User: The target is 7,8-dihydroneopterin aldolase from Gammaproteobacteria.

Target sequence: MEQADIDVVSIEGLTVETIIGVYDWEKEKKQQLVLDIQMSWDNQRAAVTDNIDDALDYALVSERVSAWVAEKPRQLIETVAEGVASLILNEFGVQNVEVRVAKPGAVPNAKTVAVSVRRSVFDSPFG

Starting nanobody, the initial template: DVQLQASGGGSVQAGGSLRLSCVASQNITRFNVMGWYRQVPGSQRERVALIAKHQPFYAGSVEGRFTISRDNAKNSIYLQMNNLKPEDSAVYYCRAVSGDEYWGQGTQVTVSS

Co-folded model of the target and the binder:
Amino acid sequence: MEQADIDVVSIEGLTVETIIGVYDWEKEKKQQLVLDIQMSWDNQRAAVTDNIDDALDYALVSERVSAWVAEKPRQLIETVAEGVASLILNEFGVQNVEVRVAKPGAVPNAKTVAVSVRRSVFDSPFG
Amino acid sequence: DVQLQASGGGSVQAGGSLRLSCVASQNITRFNVMGWYRQVPGSQRERVALIAKHQPFYAGSVEGRFTISRDNAKNSIYLQMNNLKPEDSAVYYCRAVSGDEYWGQGTQVTVSS
């Protein structure tokens, strides 16, 4: 079977503490969100040149995402997932991104609850 | 602080070609992504072509006709527009992003039938 045409750069288990949720007790204490991010990026040029200028700067992506998530309170992990996807598409020019945001402990009998979004730069609203 | 100067617009008949240039006042290797956007009066600005490092991406409506390129030595990006159509008529803007975003002033492209 033919492999997909687009390589991926992944950030797995990016952990950020932030104020998240709708309840009063959630507004008083930071909670941990765990993000998994997959970004379409052709890695072949960087692999041939071994030049950092040809690679997606995943360290900077991680830093910008962490800062954005921690910047202000939000109620829904859906909002976080959408905002992180939009940030990556608009600021780094990757063509496609998948963002999973997990909120461990959101449901007492579940290991975690997560929302995943998949977005493309030319199919997403600009602005 | 960062200045982007777009140029190269003009009038051309359908099927013709134009080349847009965008010159930055600083080293463009500092930007994560640069690109070209266009706007028709009364509509939202839309993405046309992006270049992230050396990887170009295109809107479906222009793929195969437009080519974005980057010249680090000249601190410039370019948009080669071939086989132009009347629906390509718009004001074209260049954009650069490195945390903050920067916009050039527009350059008008007019394609007549």
């Amino acid at each position: 079977m033919e492999q997909a045409d687009i390589d991926v750069v992944s950030i797995e288990g990016l952990t950020v503490e932030t104020i998240i949720g709708v309840y009063d007790w959630e507004k008083e204490k930071k909670q941990q969100l765990v993000l998994d991010i997959q970004m379409s990026w052709d890695n072949q040029r960087a692999a041939v040149t071994d030049n950092i200028d040809d690679a997606l700067d995943y360290a900077l992506v991680s830093e910008r995402v962490s800062a954005w998530v921690a910047e202000k309170p939000r109620q829904l992990i859906e909002t976080v997932a959408e905002g992180v996807a939009s940030l990556i598409l608009n600021e780094f020019g990757v063509q496609n991104v998948e963002v999973r945001v997990a909120k461990p402990g959101a449901v007492p009998n579940a290991k975690t609850v997560a929302v995943s979004v998949r977005r493309s730069v030319f199919d997403s609203p600009f602005g | 602080d960062v200045q982007l100067q777009a140029s190269g617009g003009g009038s051309v008949q359908a099927g013709g070609s134009l080349r847009l240039s965008c010159v930055a006042s600083q080293n463009i290797t500092r930007f994560n992504v640069m690109g070209w956007y266009r706007q028709v009066p009364g509509s939202q600005r839309e993405r046309v072509a992006l270049i992230a490092k050396h990887q170009p991406f295109y809107a479906g409506s222009v793929e195969g006709r437009f080519t974005i390129s980057r010249d680090n030595a000249k601190n410039s990006i370019y948009l080669q527009m071939n086989n132009l159509k009347p629906e390509d008529s718009a004001v074209y803007y260049c954009r650069a992003v490195s945390g903050d975003e920067y916009w050039g002033q527009g350059t008008q492209v007019t394609v007549s039938s």

All structures and binding effects are computed estimates, untested by experiment.

With each chain numbered sequentially, what's the likely effect of the binder edits N32Y, H54Y and Q55N?

Advisor: In CDR1, Asn32 touches target Phe92 and hydrogen-bonds to the Glu91 backbone. In CDR2, His54 meets target Arg45, while Gln55 lies against target Trp41 and Asp42, bonding to the latter's backbone.

Likely a large loss in binding. Tyr32 trades its bond for one to target Asp57's backbone, Tyr54 keeps target Arg45, and the shorter Asn55 loses target Asp42. Losing the original backbone bonds may be the cost.

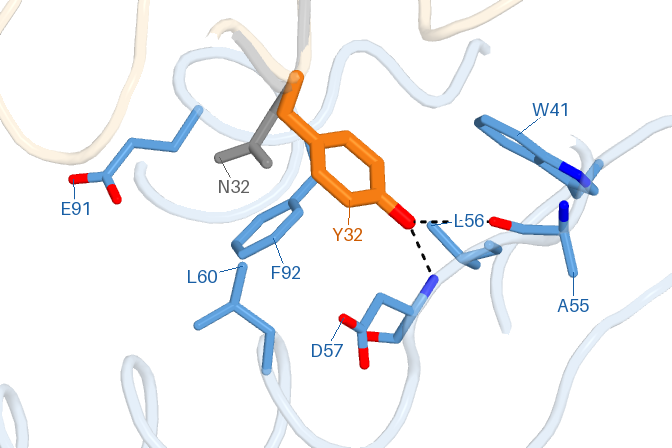
N32Y near target Trp41, Asp57 and Phe92, with the old side chain gray, the new one orange and target residues blue. Each close-up shows one of several predicted models, with close polar atoms joined by dashes; a bond that most other predictions lack is treated as absent in the text.

User: Summarise the binding consequence of the Y58M variant.

Advisor: Tyr58 in CDR2 only grazes target Phe122. Predicted binding is essentially unaltered, so the template stays. Methionine is equally peripheral, which probably explains it.

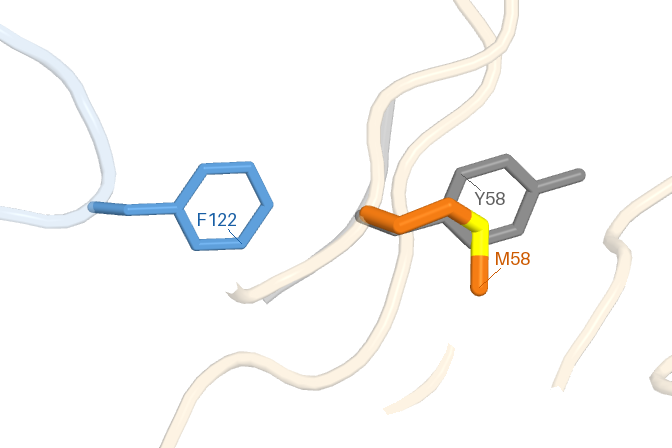
Y58M beside target Phe122.

User: If you tried F57Y, Y58K and R95W, what would you anticipate?

Advisor: Phe57 in CDR2 rests against target Gln95 and Phe122, which Tyr58 skims. Arg95 in CDR3 contacts target Phe126.

I'd expect a decline. Positions 57 and 58 keep their contacts, but Trp95 leaves target Phe126, as do framework Tyr37 and Arg47. The bulky indole may disrupt that cluster.

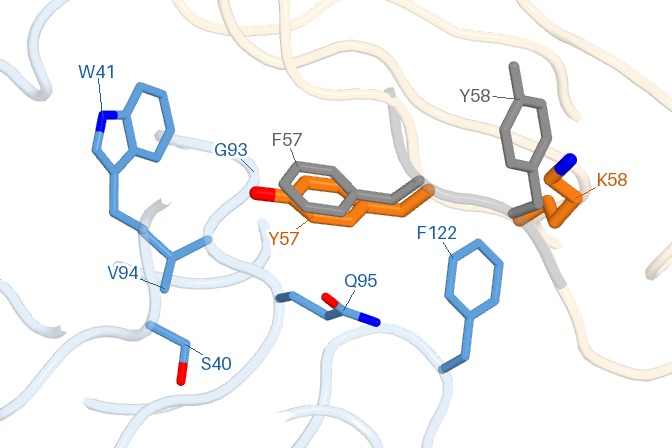
F57Y and Y58K near target Gln95 and Phe122.

User: What's the likely effect of F57M?

Advisor: This replaces the ring lying against target Gln95 and Phe122. Likely a gain in binding, and this becomes the template. Met57 keeps both contacts and adds target Gly93, perhaps because a flexible hydrophobic chain fits better than a rigid ring.

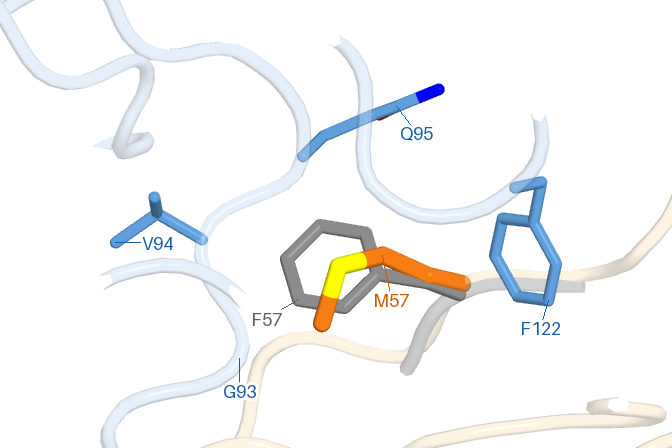
F57M with target Gly93, Gln95 and Phe122.

User: Summarise what A52V with G99D does to binding.

Advisor: Ala52 in CDR2 nestles against target Trp41 and Gly93, while Gly99 in CDR3 brushes target Arg64 and Glu91.

Predicted binding is greatly reduced. Val52 keeps its partners and Asp99 finds no steady one. Binder Val33 and Met57 lose target Gly93, suggesting that branched valine wedges the surfaces apart, though Asp99 may contribute.

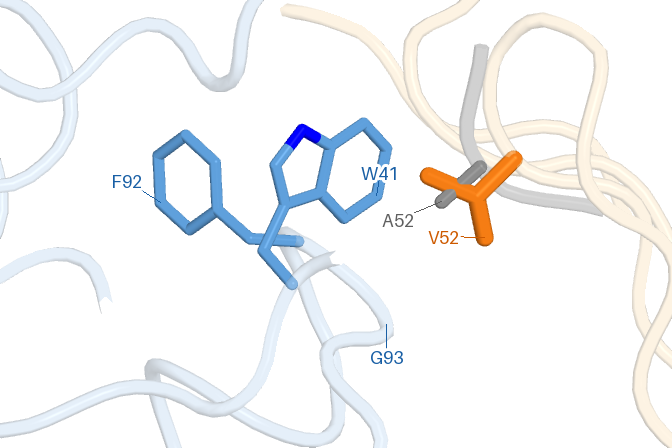
A52V beside target Trp41, Phe92 and Gly93.

User: What would you anticipate from Y58R and A59V?

Advisor: Ala59 in CDR2 sits against target Phe122, with Tyr58 at the fringe. I'd expect a steep decline. Both new side chains only skim the target, and binder Arg47 loses its packing with target Phe122 and Phe126. Position 59 may lack room for valine.

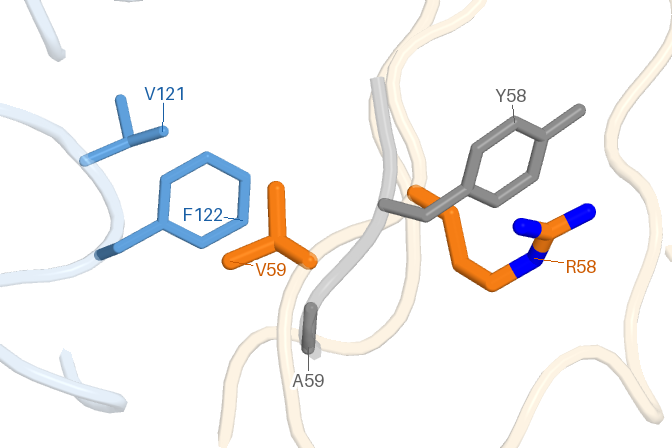
A59V and Y58R near target Val121 and Phe122.

User: What's the likely effect of Y58V?

Advisor: Tyr58 has just its glancing contact with target Phe122. Likely no real change, and the template stays. Valine grazes the same residue, so the ring seems dispensable.

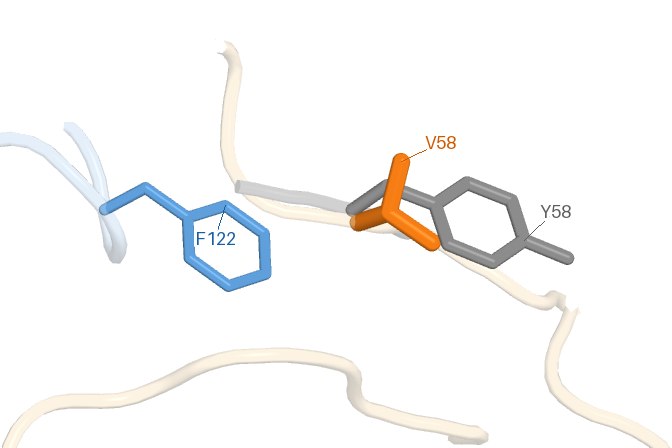
Y58V beside target Phe122.

User: Summarise the consequence of V33K, Q55I and Y58M.

Advisor: Val33 in CDR1 covers target Phe92 and Gly93, Gln55 bonds to target Asp42's backbone, and Tyr58 brushes target Phe122.

Modelled binding is sharply reduced. Lys33 leaves target Phe92 and bonds to the Leu89 and Asn90 backbone. Nonpolar Ile55 keeps its packing but loses the hydrogen bond. Y58M was neutral alone, so these two are the likelier causes.

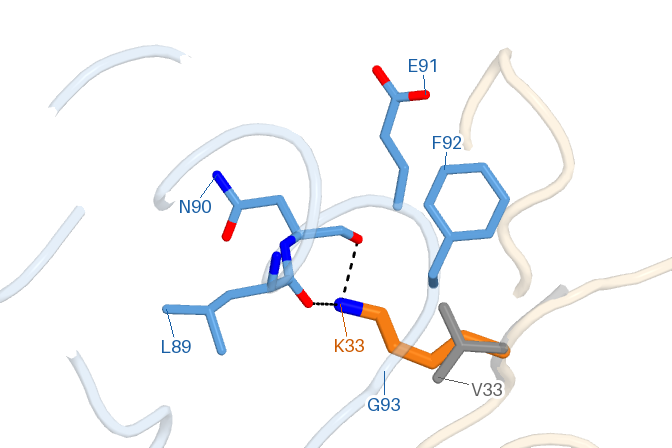
V33K near target Leu89, Asn90 and Phe92.

User: If you tried S98K, what would you expect?

Advisor: Ser98 in CDR3 has no lasting target contact. I'd expect essentially no change, so the edit isn't kept. Lysine finds no steady partner either and presumably stays in solvent.

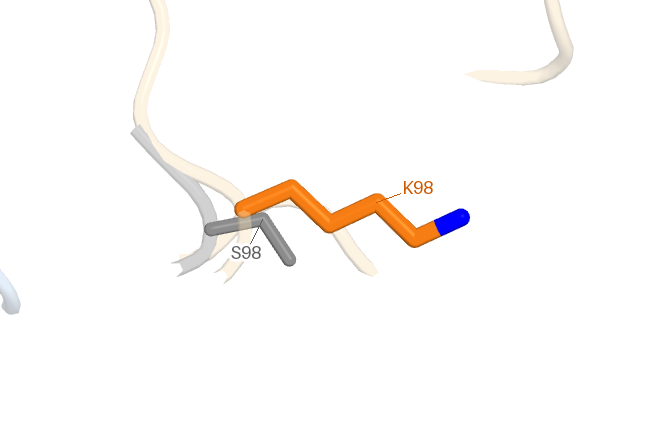
S98K, with no target residue close enough to draw.

User: What's the likely effect of K53Y and R95E?

Advisor: Lys53 in CDR2 leans on target Trp41. In this template, Arg95 touches target Phe126 and bonds to the Asn90 backbone.

Likely a loss in binding. Tyr53 retains target Trp41, but Glu95 disengages, and binder Arg47 loses its bond to target Ser124. Glutamate lacks arginine's reach and hydrogen-bond donors, a plausible cause.

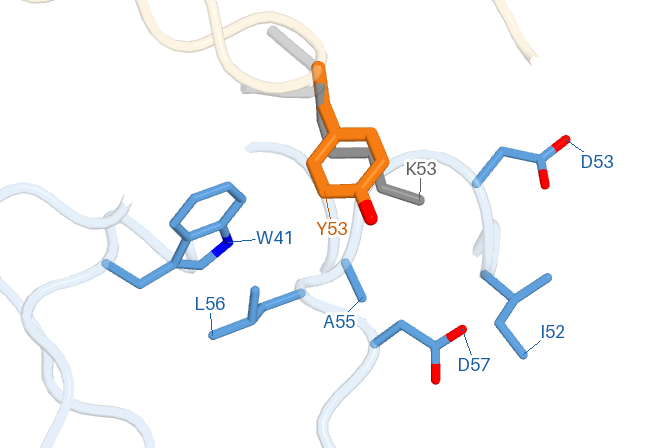
K53Y near target Trp41, Asp53 and Ala55.

User: Summarise the V33I, A52N and K53E variant.

Advisor: Val33 meets target Phe92 and Gly93, Ala52 meets target Gly93 and Trp41, and Lys53 shares that tryptophan.

Reduced binding is predicted. Ile33 loses target Phe92, and Glu53 leaves target Trp41 to sit near the like-charged Asp54. Binder Gln55 also loses its contacts. Repulsion and lost packing probably outweigh new hydrogen bonds, including one from Asn52 to target Gly93's backbone.

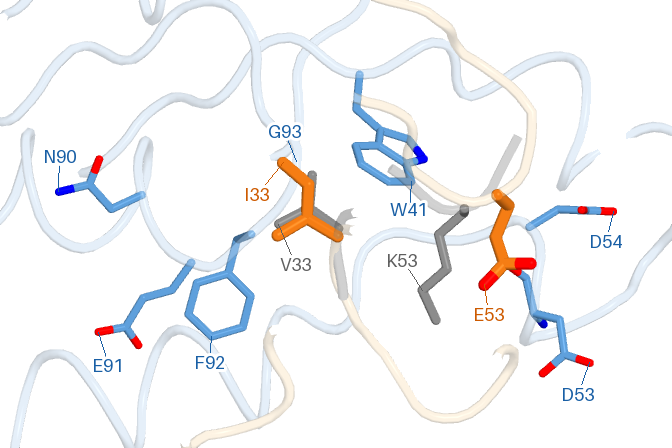
V33I and K53E near target Trp41, Asp54 and Phe92.

User: What outcome would you anticipate for N32D?

Advisor: Asn32 touches target Phe92 and bonds to the Glu91 backbone. I'd anticipate essentially no change, leaving the template in place. Asp32 keeps the packing but loses the bond and lies near negatively charged target Asp57. That bond therefore appears less important than the first variant suggested.

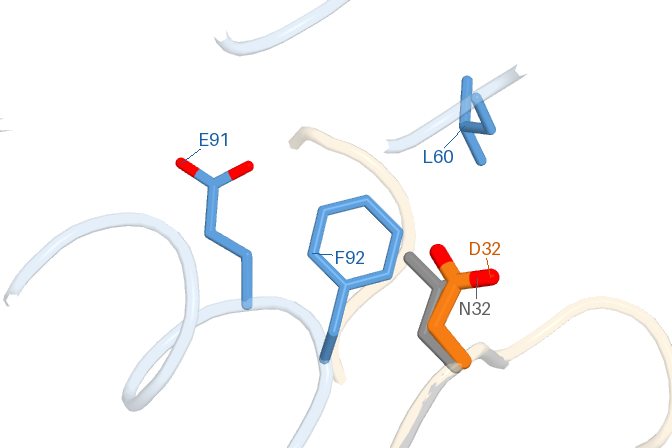
N32D near target Leu60, Glu91 and Phe92.

User: What's the likely effect of N32Y, H54Y and Q55N on the Met57 template?

Advisor: The old residues meet target Glu91 and Phe92, Arg45, and Trp41 and Asp42, respectively. Likely a large loss again. Tyr32 spreads onto target Trp41, Leu56 and Asp57, while binder Val33 loses target Phe92 and Asn55 misses target Asp42. The large ring may gain contacts at its neighbour's expense.

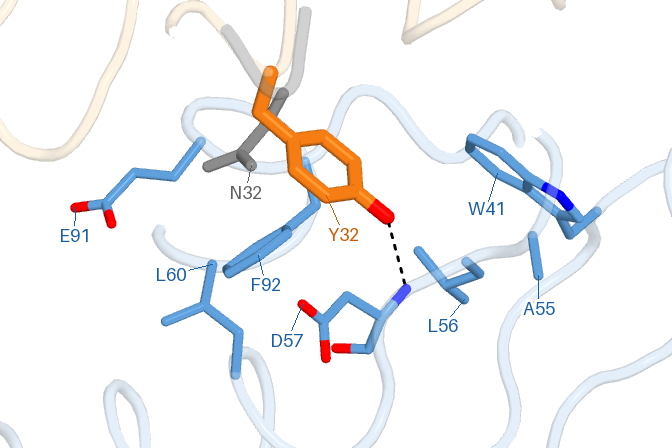
N32Y among target Trp41, Leu56, Asp57 and Phe92.

User: Summarise the binding consequence of N32D, Y58V and G99V.

Advisor: Asn32 engages target Glu91 and Phe92. Tyr58 only skims target Phe122, as Gly99 does target Arg64 and Glu91.

Predicted binding is enhanced, and all three edits enter the template. Asp32 and Val58 behave as they did alone, while Val99 settles against target Leu60 and Arg64. Since the other edits were individually neutral, this added nonpolar contact probably supplies the gain.

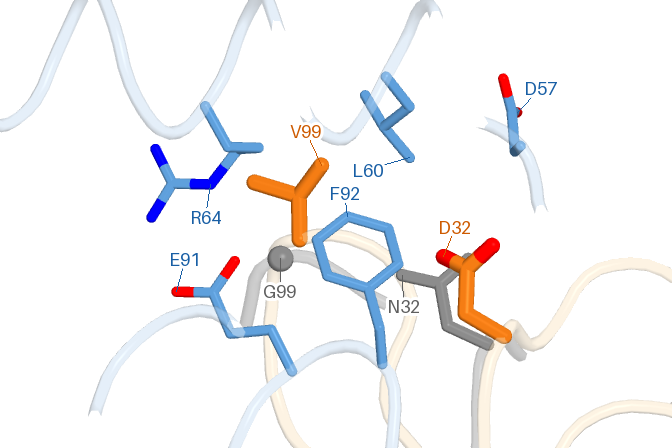
N32D and G99V near target Asp57, Leu60, Arg64 and Phe92.

User: If you tried D32Y and V99G, what would you anticipate?

Advisor: Asp32 touches target Phe92, and Val99 covers target Leu60 and Arg64. I'd expect a steep decline. Gly99 gives up that patch. Tyr32 bonds to target Asp57's backbone, but binder Val33 loses target Gly93 and binder Val97 loses target Glu91. Both lost packing and crowding could contribute.

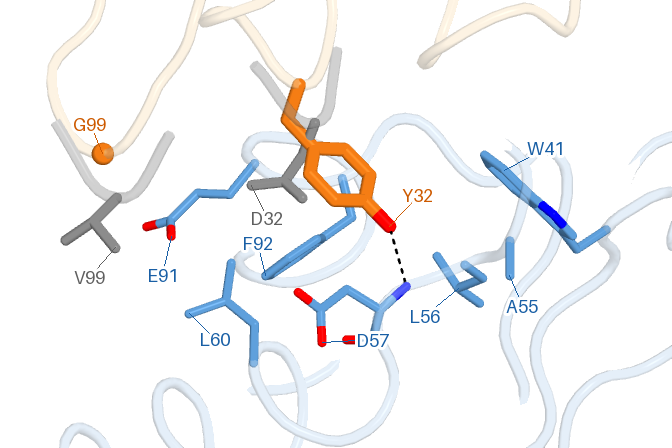
D32Y and V99G near target Asp57, Leu60 and Phe92.

User: What's the likely effect of V33L and S98K?

Advisor: Val33 rests on target Phe92 and Gly93, while Ser98 has no steady partner. Likely a gain in binding, and both edits are kept. Leu33 extends its coverage to target Glu91, Lys98 now reaches target Leu60, and binder Lys53 bonds to target Ala55's backbone. Leucine's extra reach may help, but S98K, neutral earlier, could also matter beside Val99.

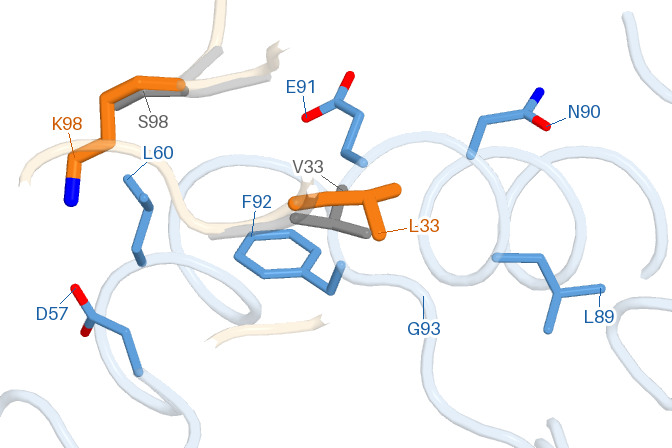
V33L and S98K near target Leu60, Glu91, Phe92 and Gly93.

User: Which design is best overall, and what does this target want?

Advisor: The best carries N32D, V33L, F57M, Y58V, S98K and G99V. It is predicted to bind far better than the start, with a confidently modelled interface.

Its sequence: DVQLQASGGGSVQAGGSLRLSCVASQNITRFDLMGWYRQVPGSQRERVALIAKHQPMVAGSVEGRFTISRDNAKNSIYLQMNNLKPEDSAVYYCRAVKVDEYWGQGTQVTVSS

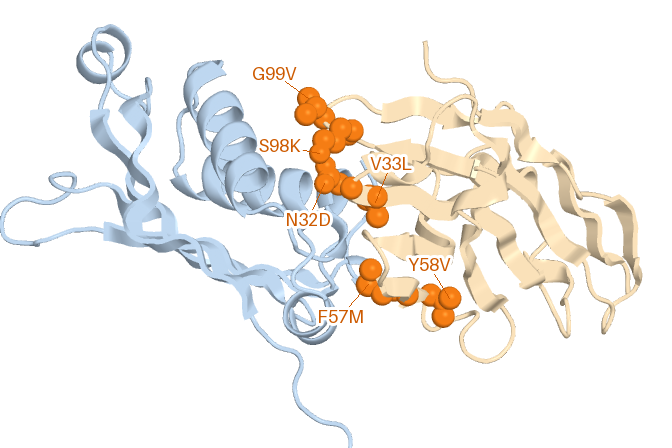
The final complex, with the target pale blue, the binder pale orange and side chains that differ from the start as orange spheres.

The predictions favor medium-sized hydrophobic side chains on the binder: Leu33 against target Glu91 to Gly93, Met57 against target Gln95 and Phe122, and Val99 against target Leu60 and Arg64. Only Met57's benefit is isolated by a single edit.

They also favor keeping binder Tyr37, Arg47, Arg95 and Trp103 around target Phe126, with the arginines supplying backbone hydrogen bonds, and the long, polar Lys53 and Gln55 beside target Trp41. Binder positions 52 and 59 seem best left small, while 58 tolerates methionine or valine and 32 accepts asparagine or aspartate.

The binder changes to avoid, all inferred from combined edits, are tyrosine at 32, lysine or isoleucine at 33, added bulk at 52 or 59, a negative charge at 53, and replacing Gln55 or Arg95.